User: The target is a bacterial UBC core domain-containing protein.

Target sequence: MPFFDTPRVRRLKADAEAMKVLKENSTILEYQAHGDPPERYLITLKGKGLLRKTEADPVEVAEVHRVEIRLGIDYPRSRPDLQWLTSIYHPNISAVGAVCLGGYSTNWVPSLGLAELCEMLWDMVRYENYDPKSAYNYSAGRWSETQTQYDFPLDRRNLRDRMTKTVGDNIIRFDSAKAGPAPASPAPARAPLREAPPIVKPPEEDILIIDDNTTPPPRPSGPAFRPPPRPRSADDDILIIE

Starting binder: DLSDLKYDPPIDEAILGNIKRYVDATGDEEAKALYEDALAAYNAGDAVAFYEAKDRFWDLQKSR

The two are predicted to dock like this:
Amino acid sequence: MPFFDTPRVRRLKADAEAMKVLKENSTILEYQAHGDPPERYLITLKGKGLLRKTEADPVEVAEVHRVEIRLGIDYPRSRPDLQWLTSIYHPNISAVGAVCLGGYSTNWVPSLGLAELCEMLWDMVRYENYDPKSAYNYSAGRWSETQTQYDFPLDRRNLRDRMTKTVGDNIIRFDSAKAGPAPASPAPARAPLREAPPIVKPPEEDILIIDDNTTPPPRPSGPAFRPPPRPRSADDDILIIE
Amino acid sequence: DLSDLKYDPPIDEAILGNIKRYVDATGDEEAKALYEDALAAYNAGDAVAFYEAKDRFWDLQKSR
């Protein structure tokens, strides 16, 4: 009876366990999973985010947010694929549900766990983590820089809100997200404090790096986590996508 | 705790809305056909057909 897991299967199982722990420690997150071990997740985040039906409509609070995550066949070497399912008004999530993960869109780090990804998504929903200068939705980007209707973040709970302290750990990096609000942040366009490493992959052209040693199933190139086509102009609301 | 790990395919209006926003934004005729399939499955309560249409939509988006 074979009784060992491939590296991919071990990672998928570790992610599934981390998600169980996350769910137990959150009043915000629910999820459904598919596969054994799971490779596809439907995430629900319950808390304050924003939506806007059209540019003529007011920005409104939305309390339920859903996103699908697919862990492709080359995961964890390839990044997860995400599709935002509910309407959301956020600079870094396009009107058609494409999600910008900041530096992870260009410099995927295989050690980033699925539960940590969900924490990042929650911070996006609640406007703790957003960047108007890298907009996938330019309307939301411009709006976020000048609006006075909301205090960001919209929801002060961290995703692991049943673990409100980390005094046992000598390293507290949850930073100012739990501090008081930033009431006068007309430019909360501070880049997410998540430093994306400035990865410079100078093209080592003519080098075919074909790793056939540890990574199993050779598949046609995994799903590319490429940025969506740049929105033409969020100001125009003309839905012309190339 | 298998109930948390199994794909339980609820027919979810959020998925349907996501497909429609894509169709409205792009005018993609193949995506429109998938939307109509998903909508018909949604109205019929046919979770299998609904999730088949959703998966084909996901693959379509990735190919664009």
């Amino acid at each position: 009876m074979p009784f060992f897991d491939t590296p991919r299967v071990r990672r998928l199982k570790a992610d599934a366990e981390a998600m169980k722990v996350l769910k137990e420690n959150s009043t915000i997150l629910e999820y459904q999973a598919h596969g054994d071990p799971p490779e596809r997740y439907l995430i629900t985040l319950k808390g304050k985010g924003l939506l806007r039906k059209t540019e003529a409509d007011p920005v409104e609070v939305a309390e339920v947010h859903r996103v699908e995550i697919r862990l492709g066949i080359d995961y964890p070497r390839s990044r997860p694929d995400l599709q935002w399912l509910t309407s959301i008004y956020h600079p870094n999530i396009s009107a058609v549900g494409a999600v910008c993960l900041g530096g992870y869109s260009t410099n995927w780090v295989p050690s980033l766990g699925l539960a940590e990804l969900c924490e990042m998504l929650w911070d996006m929903v609640r406007y703790e983590n957003y960047d108007p200068k890298s907009a996938y939705n330019y309307s939301a980007g411009r709006w976020s820089e000048t609006q006075t209707q909301y205090d960001f973040p919209l929801d002060r709970r961290n995703l692991r809100d049943r673990m409100t302290k980390t005094v046992g750990d000598n390293i507290i990096r949850f930073d100012s997200a739990k501090a008081g609000p930033a009431p006068a942040s007309p430019a909360p366009a501070r880049a997410p404090l998540r430093e994306a490493p400035p990865i410079v992959k100078p093209p080592e052209e003519d080098i075919l790096i074909i790793d056939d040693n540890t990574t199993p199933p050779p598949r046609p190139s995994g799903p590319a986590f490429r940025p969506p086509p740049r929105p033409r102009s969020a100001d125009d609301d003309i839905l012309i996508i190339e | 705790d298998l109930s948390d790990l199994k794909y339980d395919p609820p027919i979810d209006e959020a998925i349907l809305g996501n497909i429609k926003r894509y169709v409205d934004a792009t005018g993609d005729e193949e995506a429109k056909a998938l939307y109509e399939d998903a909508l018909a499955a949604y109205n019929a309560g046919d979770a299998v057909a609904f999730y088949e249409a959703k998966d084909r939509f996901w693959d379509l988006q990735k190919s664009r």

Expert: All structures and outcomes discussed here are computed predictions, unverified by measurement.

User: The first trial is p.Asp8Pro/p.Lys54Tyr. Binder loop residue Asp8 has no steady contact, while Lys54 in helix 3 forms a salt bridge with target Glu68, near Arg40 and Arg70. What happens?

Expert: Predicted binding is much stronger, and this becomes the template. Tyr54 hydrogen-bonds to and rests against target Glu68, while Pro8 stays free. The binder shifts, bringing its Ala14 to target Arg66 and its Asn18 to target Val96. Removing a positive charge near two arginines plausibly helps, though neither mutation is tested alone.

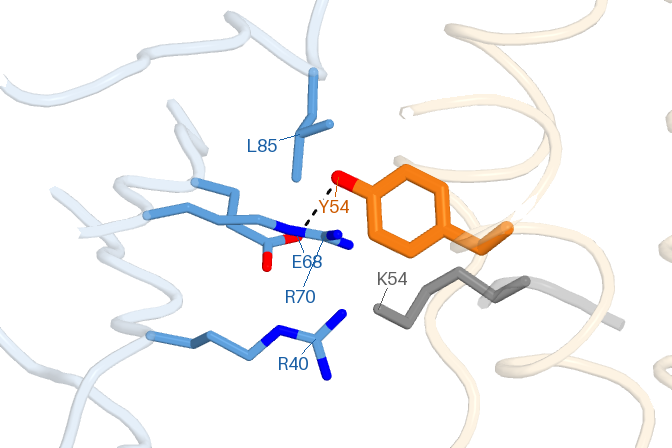
Binder p.Lys54Tyr, old side chain gray and new orange, with target Arg40, Glu68, Arg70 and Leu85 in blue. These views use one predicted model apiece and draw its polar contacts as dashes; the description keeps to bonds found in a majority of the models.

User: What about p.Ala14Leu/p.Ser63Val? Ala14 in helix 1 nestles against target Arg66 and Leu85; Ser63 in helix 3 has no lasting partner.

Expert: It scores far below the template. No reliable binding arrangement emerges, perhaps because leucine is too bulky for alanine's space.

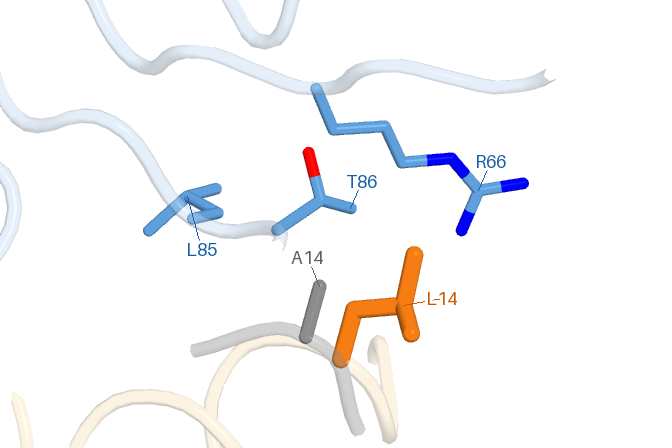
Binder p.Ala14Leu with target Arg66, Leu85 and Thr86.

User: And p.Pro10Ser/p.Asp55Lys/p.Leu60Tyr? Pro10 in helix 1 grazes target Gln32. In helix 3, Asp55 pairs with target Arg40 and Arg70, and Leu60 lacks steady contacts.

Expert: This is a much poorer predicted binder, with no trustworthy placement. Lysine probably turns attraction to the arginines into repulsion, although the other mutations may contribute.

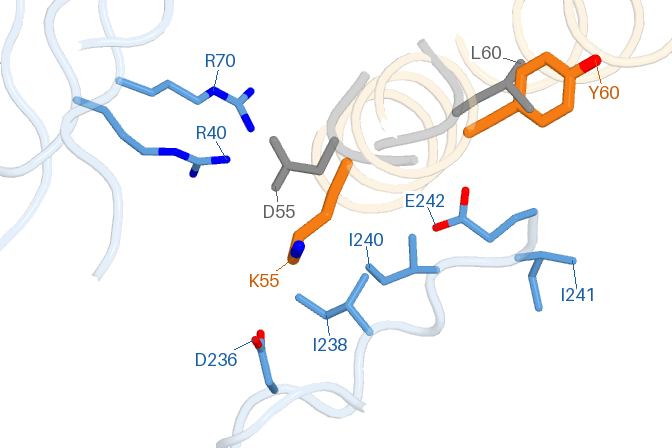
Binder p.Asp55Lys/p.Leu60Tyr with target residues including Arg40, Arg70 and Asp236.

User: How does p.Leu2Ile/p.Arg21Met fare? Loop residue Leu2 is unengaged; Arg21 in helix 1 hydrogen-bonds to the target's Ser87 and Leu85 backbone.

Expert: Predicted binding is far weaker. Met21 only brushes target Ala95 and Val96, and Ile2 skims target Tyr31. The binder moves, gaining some packing but losing that of its Ala14 on target Arg66 and its Asn18 on target Gln83. Methionine's inability to replace arginine's hydrogen bonds is a likely cause.

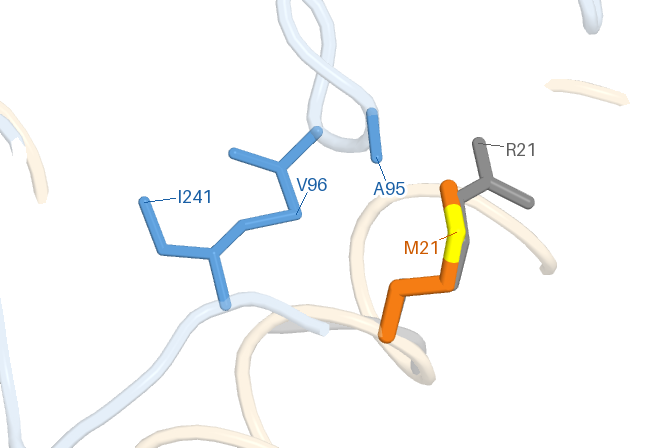
Binder p.Arg21Met with target Ala95, Val96 and Ile241.

User: What does p.Leu5Gln/p.Pro8Asp/p.Trp58Arg do? In the loop, Leu5 grazes target His34 and Gly35, and Pro8 is free. Trp58 in helix 3 lies across target Glu68, Arg70, Asp81 and Gln83.

Expert: It scores above the template and replaces it. Arg58 forms salt bridges with target Glu68 and Asp81 while still leaning on Arg70 and Gln83; Gln5 and Asp8 make no steady contact. Pairing with both acids may outweigh repulsion from target Arg70, but this mutation's share is not isolated.

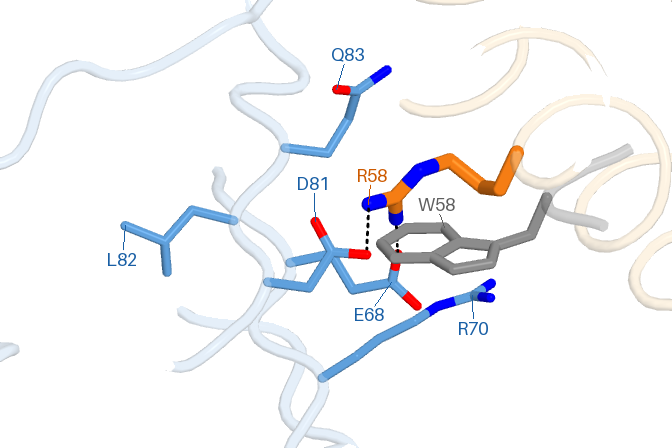
Binder p.Trp58Arg with target Glu68, Arg70, Asp81, Leu82 and Gln83.

User: And p.Arg21Met/p.Asp55Ser? Arg21 holds the target's Leu85 backbone and rests on Ser87; Asp55 bridges target Arg40 and Arg70.

Expert: Together they are expected to hurt greatly. The binder cannot be placed with confidence, plausibly because both contacting helices lose a polar anchor.

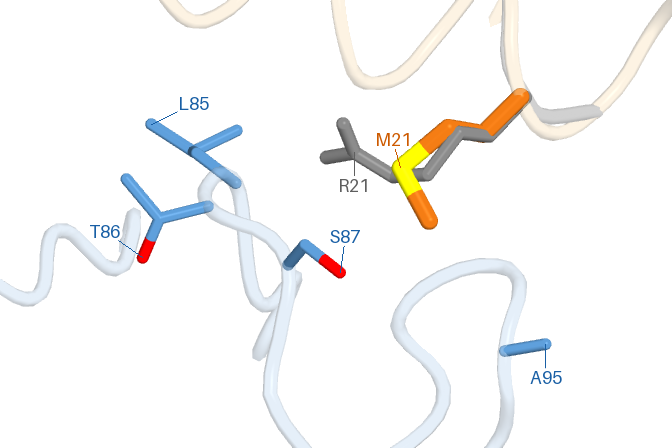
Binder p.Arg21Met with target Leu85, Thr86, Ser87 and Ala95.

User: What of p.Asn18Gln/p.Arg21Ser/p.Tyr54Phe? Asn18 in helix 1 hydrogen-bonds to target Gln83 and the Trp84 and Val96 backbones. Arg21 bonds to target Leu85, and Tyr54 to target Glu68.

Expert: The variant scores far below the template, and its position is uncertain. Glutamine is longer, serine is shorter and phenylalanine lacks the hydroxyl, so each could disrupt hydrogen bonding.

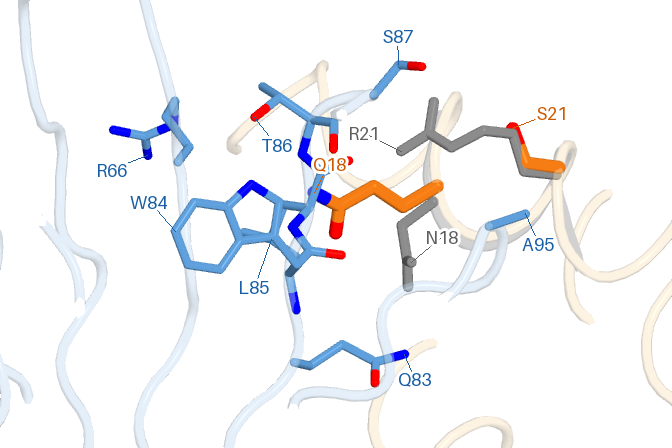
Binder p.Asn18Gln/p.Arg21Ser with target residues including Gln83, Trp84, Leu85 and Ser87.

User: How about p.Asp55Gln/p.Arg64Ile? Asp55 pairs with target Arg40 and Arg70, while the binder's terminal Arg64 has no steady partner.

Expert: These are predicted to be very harmful, leaving no dependable model of the complex. Neutral glutamine cannot form salt bridges, which suggests that polarity alone is insufficient at position 55.

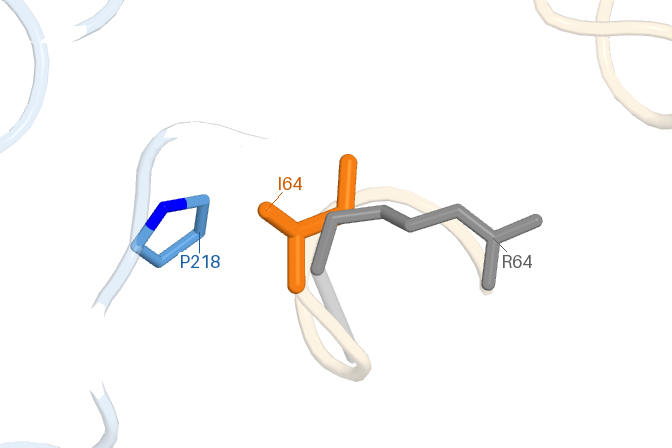
Binder p.Arg64Ile with target Pro218.

User: What follows from p.Pro10Lys/p.Ala25Pro/p.Phe57Ile? In helix 1, Pro10 rests on target Gln32 and Ala25 grazes target Val96. Phe57 in helix 3 brushes target Gln83.

Expert: Predicted binding is much weaker. Lys10 just reaches target Arg66, Pro25 and Ile57 make no steady contact, and binder Gln61 loses its hydrogen bond to target Gln83. Proline may distort helix 1, and lysine may be repelled by the arginine.

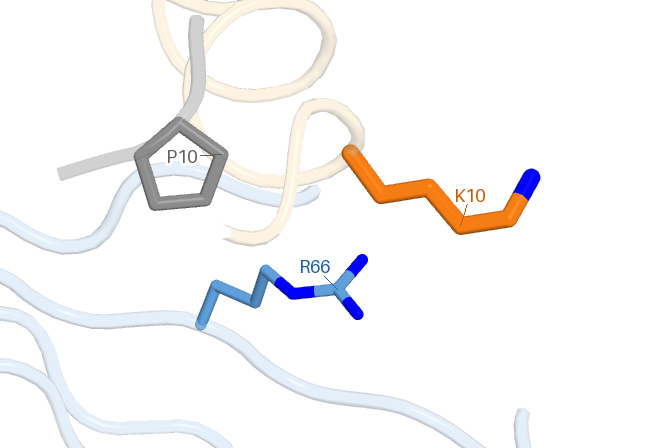
Binder p.Pro10Lys with target Arg66.

User: And p.Lys6Glu/p.Asn18Lys/p.Lys62Gly? Loop residue Lys6 is free, Asn18 bonds to target Gln83, Trp84 and Val96, and Lys62 in helix 3 pairs with target Asp81.

Expert: This is a far poorer predicted binder, with no convincing fit. Lysine cannot both donate and accept hydrogen bonds as asparagine does, and glycine gives up a salt bridge and tends to loosen helices. Either could be responsible.

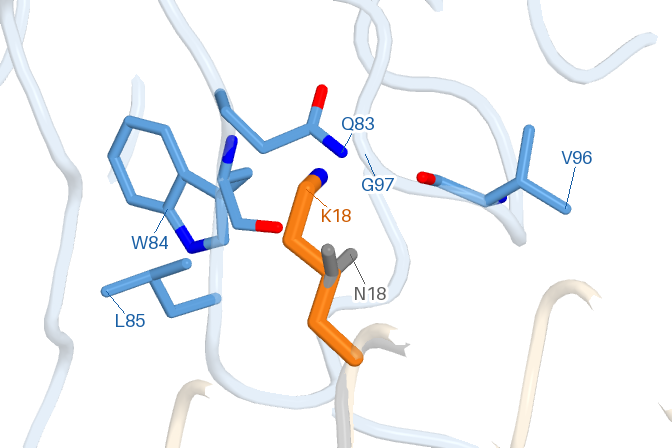
Binder p.Asn18Lys with target Gln83, Trp84, Leu85, Val96 and Gly97.

User: What about p.Tyr7Phe/p.Asp12Leu/p.Arg56Glu? Asp12 in helix 1 forms a salt bridge with target Arg66. Binder Tyr7 in the loop and Arg56 in helix 3 lack steady contacts.

Expert: Predicted binding is stronger, so all three enter the template. None of the new side chains steadily touches the target, so their contacts do not explain the gain. It may be indirect: the binder shifts, and its Asp4, Gln5 and Asp8 engage target Gly35, His34 and Gln32, respectively.

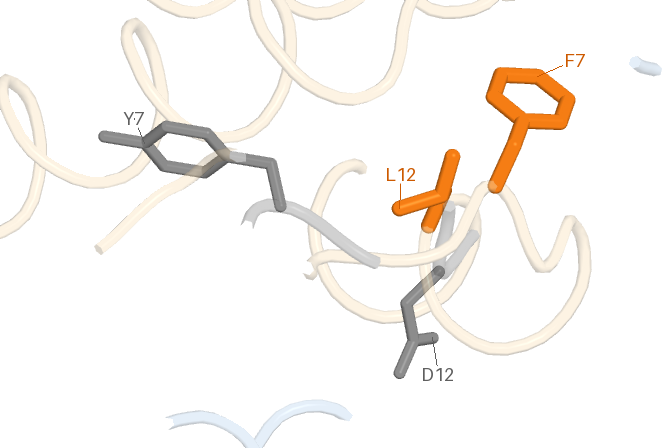
Binder p.Tyr7Phe/p.Asp12Leu, with no target residue near enough to draw.

User: How does p.Arg58Phe/p.Gln61His compare? Arg58 bridges target Glu68 and Asp81; Gln61 in helix 3 hydrogen-bonds to target Gln83.

Expert: It scores below the template. Phe58 lies against target Arg70, Asp81 and Gln83, while His61 keeps the bond to target Gln83 and adds one to the Val96 backbone. These contacts apparently fail to repay the lost salt bridges.

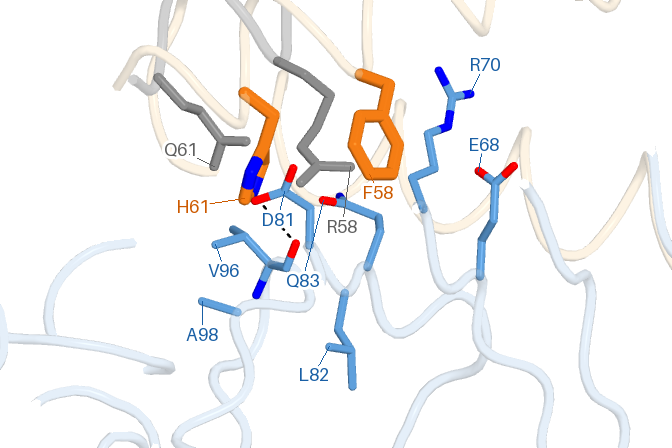
Binder p.Arg58Phe/p.Gln61His with target residues including Glu68, Asp81, Gln83 and Val96.

User: And p.Leu2Pro/p.Asp8Ser, in the loop? Leu2 grazes target Arg40, and Asp8 hydrogen-bonds to target Gln32.

Expert: The pair is predicted to be harmless, scoring about the same, and the template stays. Pro2 is free, Ser8 only brushes target Gln32, and binder Tyr51 settles against target His34. The lost bond seems dispensable or compensated.

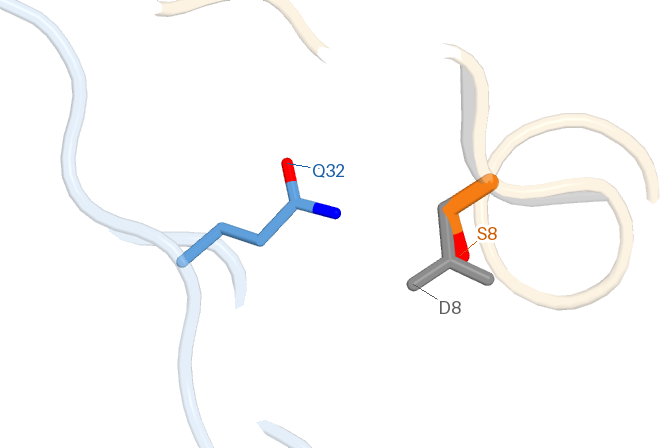
Binder p.Asp8Ser with target Gln32.

User: What does p.Ala14Glu/p.Leu16Phe do in helix 1? Ala14 sits against target Arg66 and Leu85; Leu16 has no regular partner.

Expert: It is expected to hurt badly, and no reliable placement emerges. Glutamate could in principle pair with target Arg66, but, like leucine earlier, may be too large. Phe16 could also disturb the binder's fold.

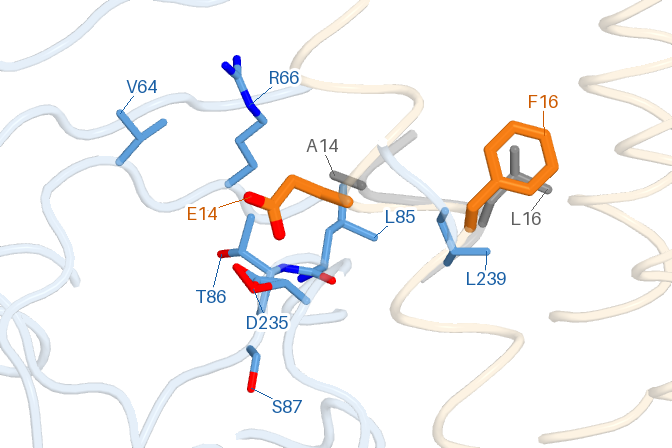
Binder p.Ala14Glu/p.Leu16Phe with target residues including Val64, Arg66 and Leu85.

User: What about p.Leu2Trp/p.Arg21Thr/p.Gln61Leu? Leu2 skims target Arg40, Arg21 engages target Leu85 and Ser87, and Gln61 bonds to target Gln83.

Expert: Predicted binding is far weaker. Trp2 lies against target His34 and Arg40, Thr21 meets target Val96, and Leu61 grazes target Gln83. The new packing probably cannot offset hydrogen bonds lost at binder positions 21 and 61, and between binder Asp4 and target Gly35.

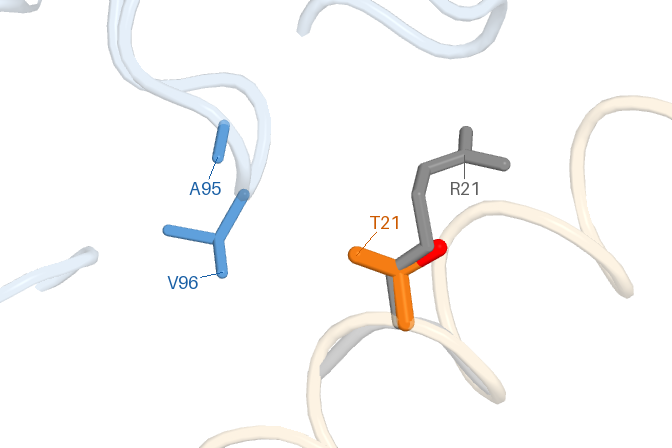
Binder p.Arg21Thr with target Ala95 and Val96.

User: Which design is best overall?

Expert: The template from the eleventh trial is a far better predicted binder than the start. It carries p.Leu5Gln/p.Tyr7Phe/p.Asp12Leu/p.Lys54Tyr/p.Arg56Glu/p.Trp58Arg.

Its sequence: DLSDQKFDPPILEAILGNIKRYVDATGDEEAKALYEDALAAYNAGDAVAFYEAYDEFRDLQKSR

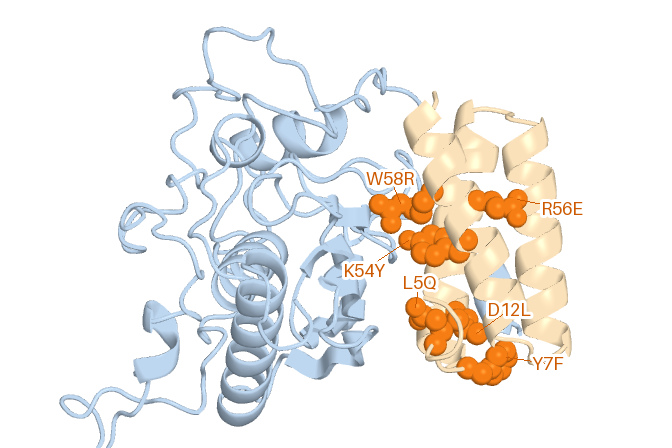
The final complex, target pale blue and binder pale orange, with side chains that differ from the start as orange spheres.

User: What does this target want from a binder?

Expert: Mutations come in groups here, so individual roles are inferred. On helix 1, the predictions favor a small Ala14 against target Arg66 and Leu85, Asn18 hydrogen-bonding to target Gln83 and nearby backbone, and a long Arg21 reaching the target's Leu85 backbone. Binder Ile15 and Tyr22, never varied, cover target Leu85 and Val96.

On helix 3, they favor matched charges: acidic Asp55 for target Arg40 and Arg70, basic Arg58 for target Glu68 and Asp81, and Lys62 for target Asp81. Binder Tyr54 and Gln61 add hydrogen bonds to target Glu68 and Gln83. The binder's opening loop, beside target Gln32 and His34, appears more tolerant.

The predictions argue against enlarging binder positions 14 or 18, replacing Arg21, removing the negative charge at 55, putting proline late in helix 1, or trading salt bridges and hydrogen bonds on these anchors for hydrophobic contact.